User: What chemical problem does this site pose? The target is a putative Rrf2 family DNA-binding protein from Nocardia, and the binder is a 65-residue helical miniprotein.

Target: MQLSPSTDIALRAVMRLAAGDDTGGRVTTGIIARQVGASPRHTSKAIARLVDLGLVEAQRGRMGGLTLTTAGREIRLGTLVRELEGDREIVDCTGEHPCPLIAACRLRRLLAEAKAAFYAELDRYVVADLVSGPAGRLLHLLAQPRVGTGNSQE

Starting binder: DLDNLSKEELQFIYDILEEKNPELFMDLMVMKSKGKASKKEIRAVEKAIAAIDAVMDKLEAKLNQ

In silico complex, binder last:
């Protein structure tokens, strides 16, 4: 099972914002896109989705930028992924090409149970749990303006 | 008409739009986060973003041929 590209980018953006919470640096969509390896365009769309969900807020001005809201810091990971992916079944038994097989109905139930277990496991965690390990340390390092020594920006 | 432009010209236009697009999204996100902008102002920015997105999709398709 693979998350959508937009969900993947949104999760990376949330992790980056969480890892940089204590650096005090200004964070823009362009900065996030560069650091998480995503296009500026798709990153902007993903972050706008997070703003619409009340998980990220934006401010104007030289001290402006993107930050996690209290809701963004506290949301359970499974809830976040579910909001981003939507509540679609793993298989499309009733769509444009419905499956006529009786085994598909049993498979549908088993996959629904597996999906529920997936989200239940993720709901044991918040974003802070993801940024406390090696990936979080790398993101925290990248969030610090002095790490790269140069001001090379595209 | 995009078919009349070279790949270099298409890439130049794409680069300009790619630079502008995040600025518009940032404006939109600030408007929504602070709640100070009217619904009319928000819709105007949303329409601009949608138009730019549509053009960028066409440019990407041409550049990847």

Model: A binder must cover a nonpolar patch while accommodating the charges around it. The target's I47, A48, V51, A58 and L66 form the patch, bordered by basic R41, K45 and R60 and acidic D52 and E57. All structures and binding outcomes here are computed, not measured. Each step makes swaps in the template, the best binder so far.

User: Take M26N+S33R. In the first helix, M26 rests on target G65 and L66, while S33 touches target E57 and hydrogen-bonds to the backbone of A58.

Model: The variant is predicted to bind far more weakly, with no reliable placement. Lost nonpolar contact or crowding by arginine could each be responsible.

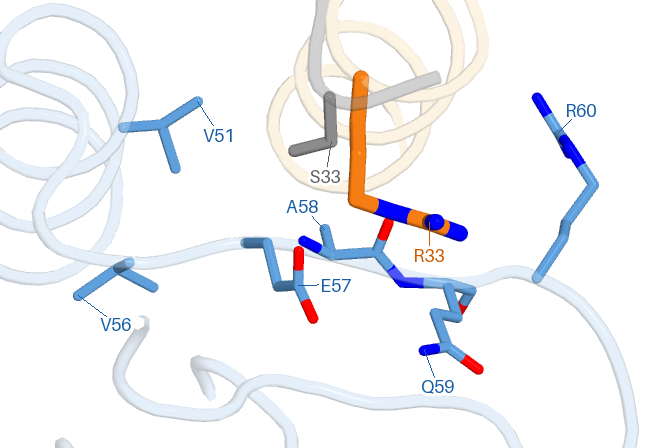
S33R overlaid on the earlier pose near target E57, A58 and Q59, with the old side chain gray, the new one orange and target residues blue. Here and below, any dashes link polar atoms that lie close in one sampled model; the discussion ignores those that don't recur across predictions.

User: What about S33K+M56E? M56, in the second helix, lies against target R41.

Model: Predicted binding drops sharply, and the pose is uncertain. Both additions could in principle pair with opposite charges nearby, but lysine may be too long for a close backbone contact.

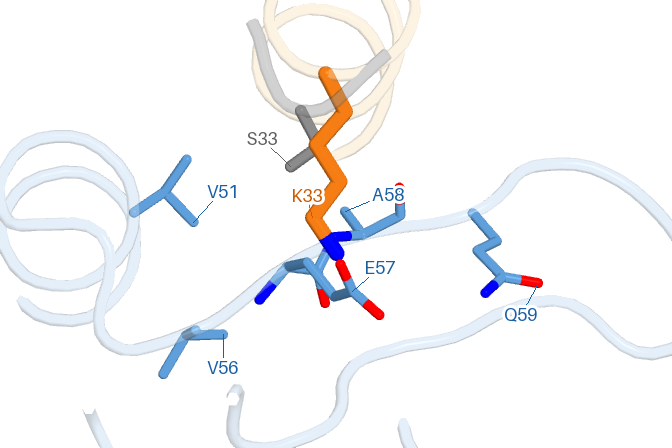
S33K overlaid on the earlier pose near target E57 and A58.

User: And M56G alone, removing the side chain that meets target R41?

Model: It comes out behind in the prediction, without a dependable pose. Glycine offers no side chain for packing and may also loosen the helix.

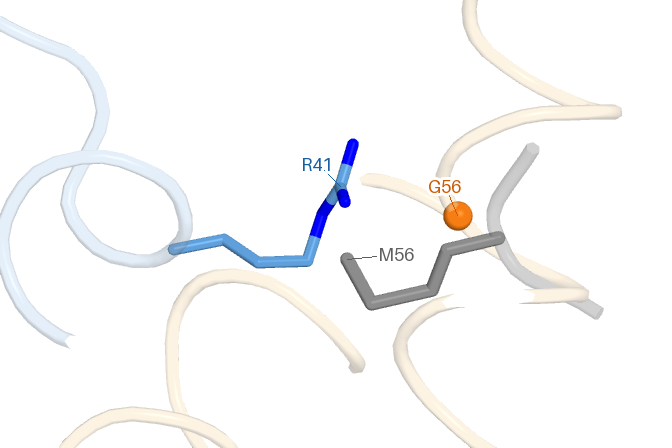
M56G beside target R41.

User: Consider E18L+N21A+K32A. E18 grazes target P40, N21 grazes target R41 and S44, and K32 forms a salt bridge with target D52.

Model: Predicted binding is greatly reduced, and no clear arrangement emerges. Losing the salt bridge is a plausible cause, though three polar groups disappear together.

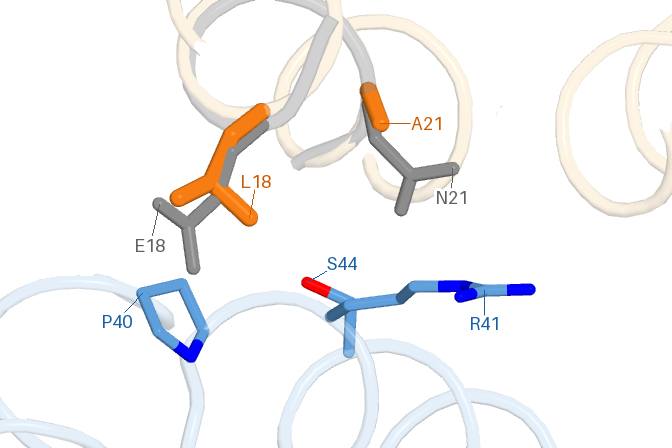
E18L and N21A near target P40, R41 and S44.

User: How does S33D+K34A+E60K fare? S33 bonds to target A58, K34 has no lasting contact, and binder E60 pairs with target R41.

Model: It falls far behind in the prediction, with its position unresolved. Like charges may be the trouble: aspartate would sit near target E57, and lysine near target R41.

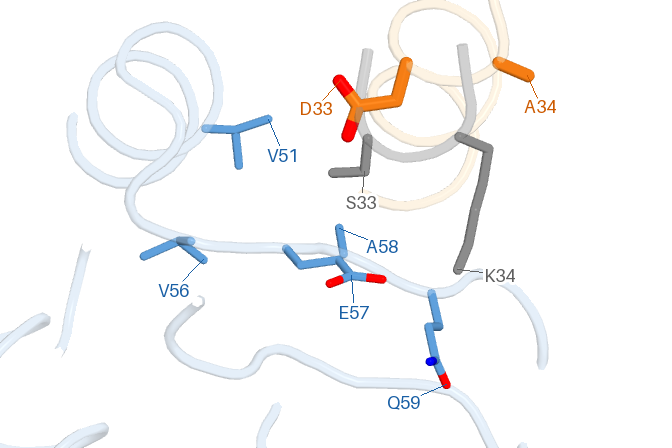
S33D and K34A near target E57, A58 and Q59.

User: What if M56F puts a ring where methionine meets target R41?

Model: This is predicted to bind more tightly and becomes the template. F56 still lies against target R41, and binder E18 gains a hydrogen bond to that arginine's backbone. The broader side chain may steady the arginine and help the first helix settle.

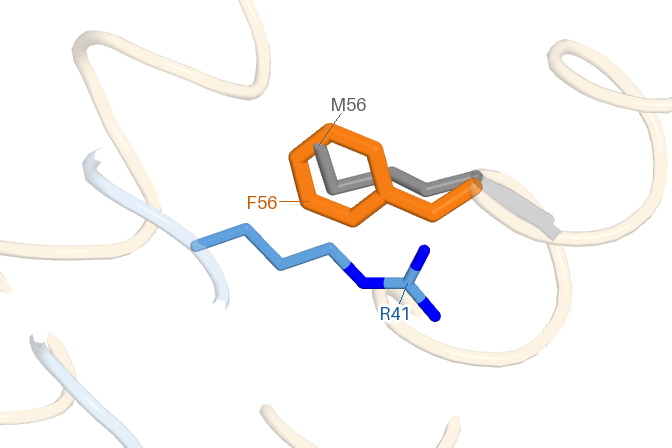
M56F beside target R41.

User: Next is P22V+E23D+S33T. P22 now only brushes target T29, P40 and S44, E23 has no stable partner, and S33 holds its bond to target A58.

Model: Predicted binding is improved, and all three swaps carry forward. V22 sits against target T29 and P40. D23 forms a salt bridge with target R60 and bonds to it through its own backbone. T33 keeps the hydrogen bond to target A58, while binder M26 gains contact with target A58, Q59 and R60. The helix seems better seated, though no single swap can take the credit.

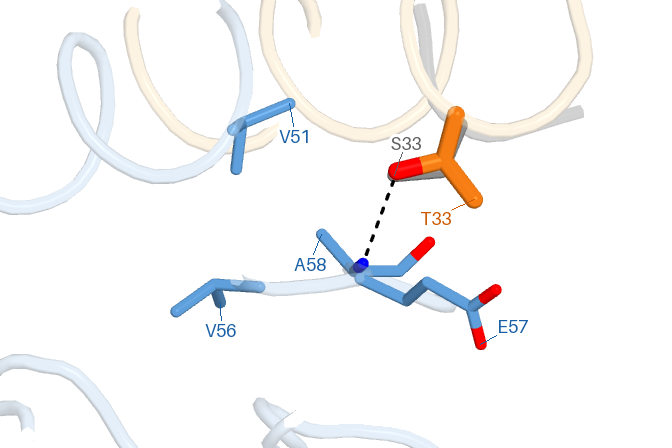
S33T near target V56, E57 and A58.

User: What does E18K do? E18 now lies against target P40 and R41, bonding to the latter's backbone.

Model: The prediction is for much weaker binding. K18 makes no persistent target contact. A backbone NH at the start of a helix probably suits glutamate, whereas lysine cannot accept that bond and brings positive charge toward target R41.

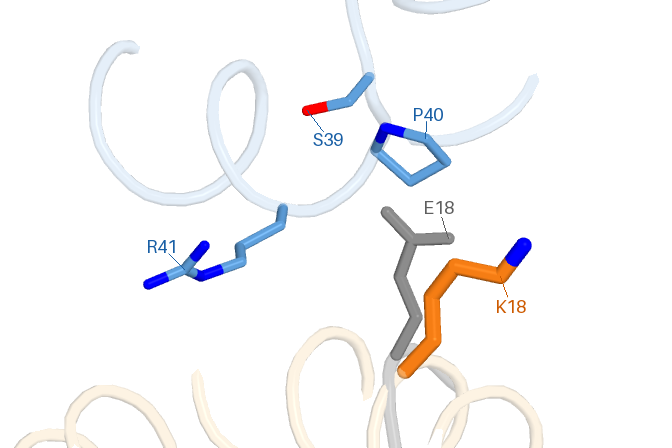
E18K near target S39, P40 and R41.

User: And E18M+D23N+D57L? E18 bonds to target R41, D23 pairs with target R60, and binder D57 with target R41.

Model: This comes out far behind in the prediction and has no trustworthy pose. Three acids facing arginines become neutral, which likely erodes the charge match.

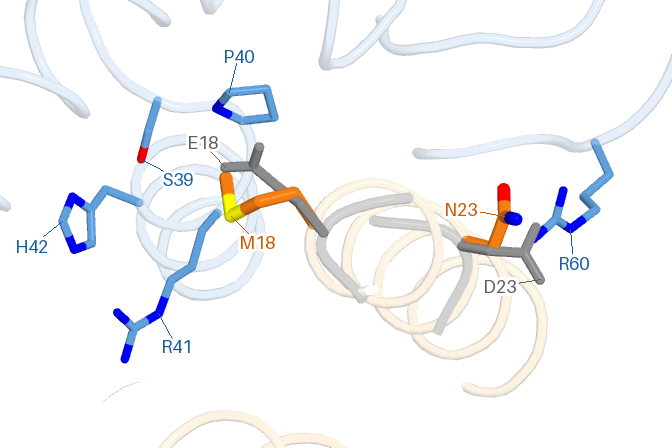
E18M and D23N overlaid on the earlier pose near target P40, R41 and R60.

User: How about E18W+D53H? Both old residues engage target R41, E18 at its backbone and D53 through a salt bridge.

Model: Predicted binding is heavily reduced, leaving the placement in doubt. Neither ring supplies a negative charge, and tryptophan may also crowd the site.

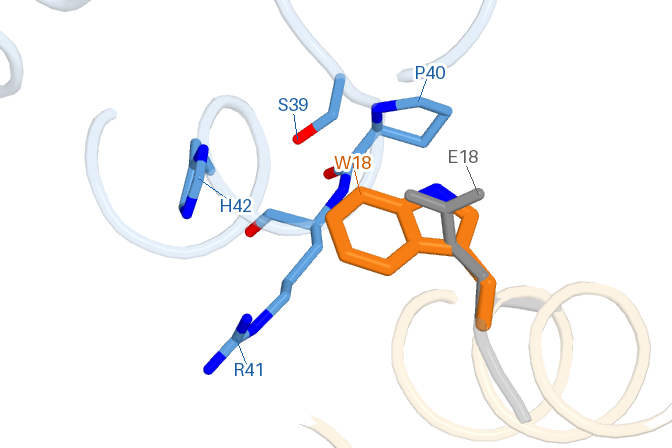
E18W overlaid on the earlier pose near target P40 and R41.

User: Try E18M+F25L. Alongside E18's bond to target R41, F25 covers target S44, K45 and A48.

Model: The pair is predicted to bind much more weakly, with no settled pose. Losing glutamate's hydrogen bond could explain it, so leucine's own effect remains unknown.

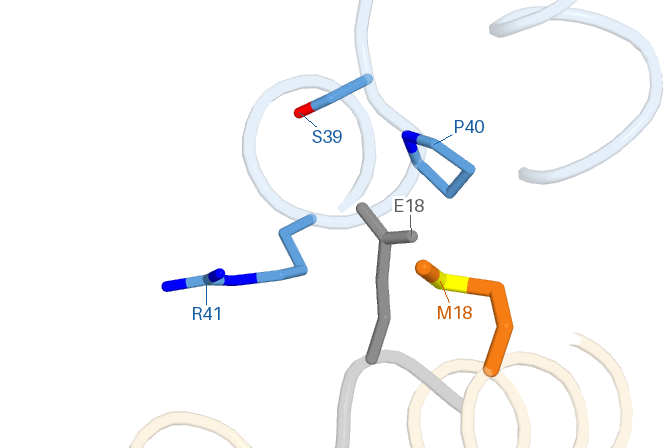
E18M near target S39, P40 and R41.

User: What happens with V30F? V30 nestles against target A58, Q59 and R60.

Model: Predicted binding is reduced. F30 touches the same residues, binder M26 reaches target T28, and binder D53 gains a backbone bond to target R41. However, E18 loses its hold on target R41, and V22 leaves target T29. The larger ring probably shifts the helix at the expense of those distant contacts.

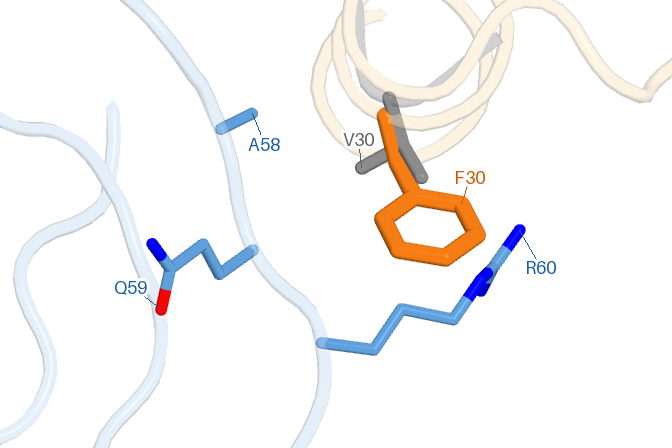
V30F against target A58, Q59 and R60.

User: And D27A+D57T+E60Y? D27 forms a salt bridge with target R60, and binder D57 and E60 do so with target R41.

Model: The prediction puts it far behind and cannot place it with confidence. Removing acids from both arginines is the likely cost, though their shares cannot be separated.

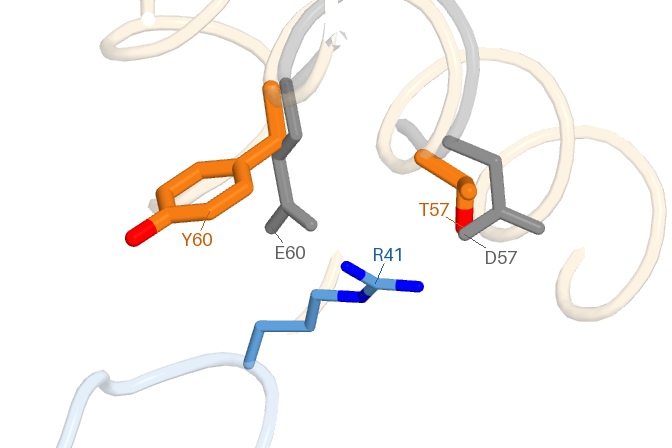
E60Y and D57T overlaid on the earlier pose near target R41.

User: What about F25D+F56L? F25 covers target S44, K45 and A48, and F56 lies on target R41.

Model: This comes out ahead in the prediction and becomes the template. D25 hydrogen-bonds to target S44 and forms a salt bridge with target K45, while L56 maintains contact with target R41. Binder V22 adds target S44 and D53 regains its backbone bond to target R41, though M26 loses target Q59 and M29 loses target L66. Aspartate plausibly suits this polar rim better than a ring, but leucine may contribute too.

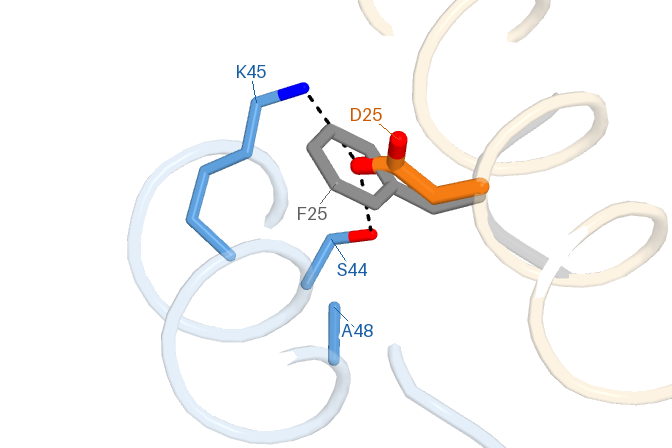
F25D near target S44, K45 and A48.

User: How does D25E+D53H compare? D25 engages target S44 and K45, while D53 pairs with target R41 and K45.

Model: Predicted binding is far weaker, and the pose is unreliable. Glutamate keeps the charge but may overreach. Histidine removes a charge, and it also appears in an earlier large loss, so suspicion falls there without proof.

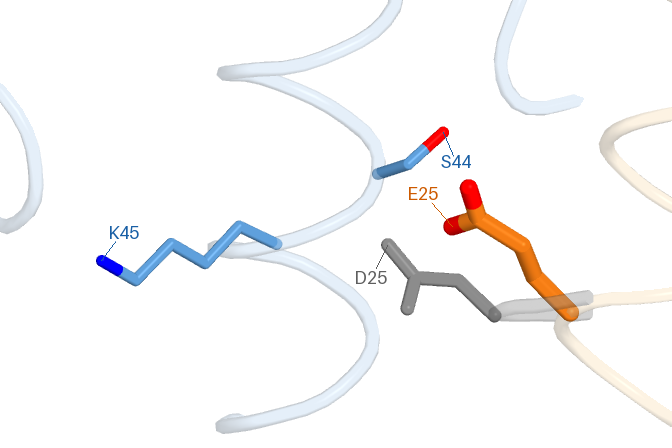
D25E near target S44 and K45.

User: What does K32I do to a position that pairs with target D52?

Model: It is predicted to bind far more weakly. The salt bridge goes, I32 touches target S44 and A48 instead, and binder V30 loses target R60. These changes suggest a shifted binder, with the charge pair having helped to hold it in register.

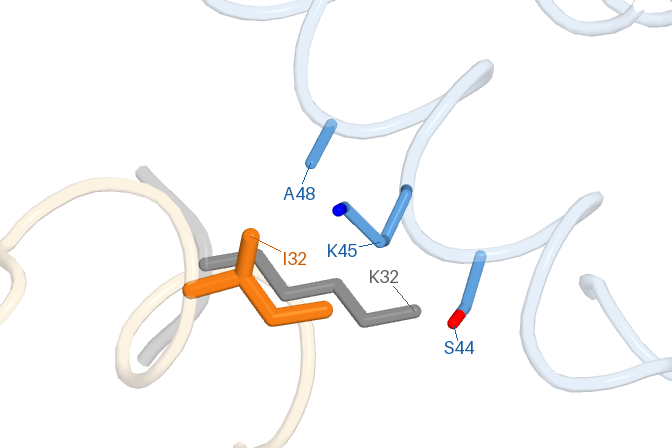
K32I near target S44, K45 and A48, with the old binder overlaid on the new pose.

User: And E60M, replacing one of the acids paired with target R41?

Model: Predicted binding falls steeply, with no convincing pose. Methionine has similar length but no charge, so this acid appears important even with binder D53 and D57 still present.

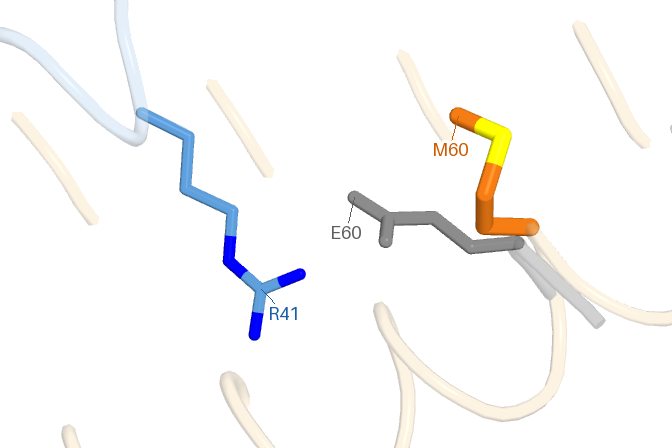
E60M overlaid on the earlier pose beside target R41.

User: Which design is best overall?

Model: It is the template carrying P22V+E23D+F25D+S33T+M56L relative to the start. It comes out far ahead of the starting binder in the prediction, with a confidently modelled interface.

Final binder: DLDNLSKEELQFIYDILEEKNVDLDMDLMVMKTKGKASKKEIRAVEKAIAAIDAVLDKLEAKLNQ

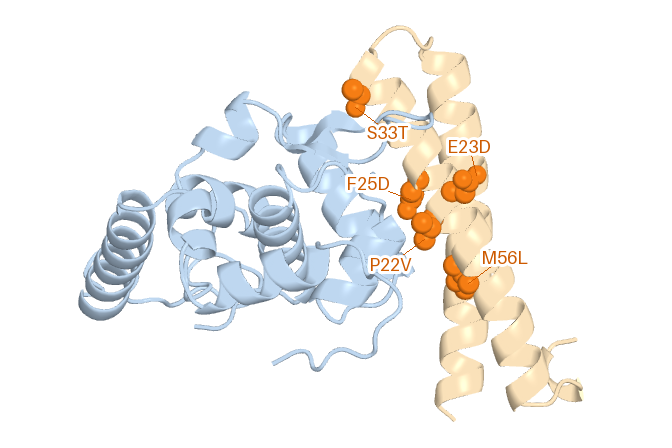
The whole final complex, with the target pale blue, the binder pale orange and side chains that differ from the start as orange spheres.

User: What does this target want from a binder?

Model: The predictions favor a nonpolar center held in place by matched charges. Binder M26, M29 and V30 cover the central patch, with V22 against target P40 and a small hydroxyl side chain at binder position 33 bonding to the backbone of target A58.

Around that center, they favor acids facing the target's basic residues: binder E18, D53, D57 and E60 at R41, D25 at K45, and D23 and D27 at R60. Binder K32 supplies the positive partner for target D52, and position 56 suits a substantial nonpolar side chain against target R41.

Single swaps argue most directly against lysine at binder position 18, phenylalanine at 30, glycine at 56, and removing the charge at 32 or 60. Charged residues at 33 and histidine at 53 also look unfavorable, but that evidence comes only from combined swaps.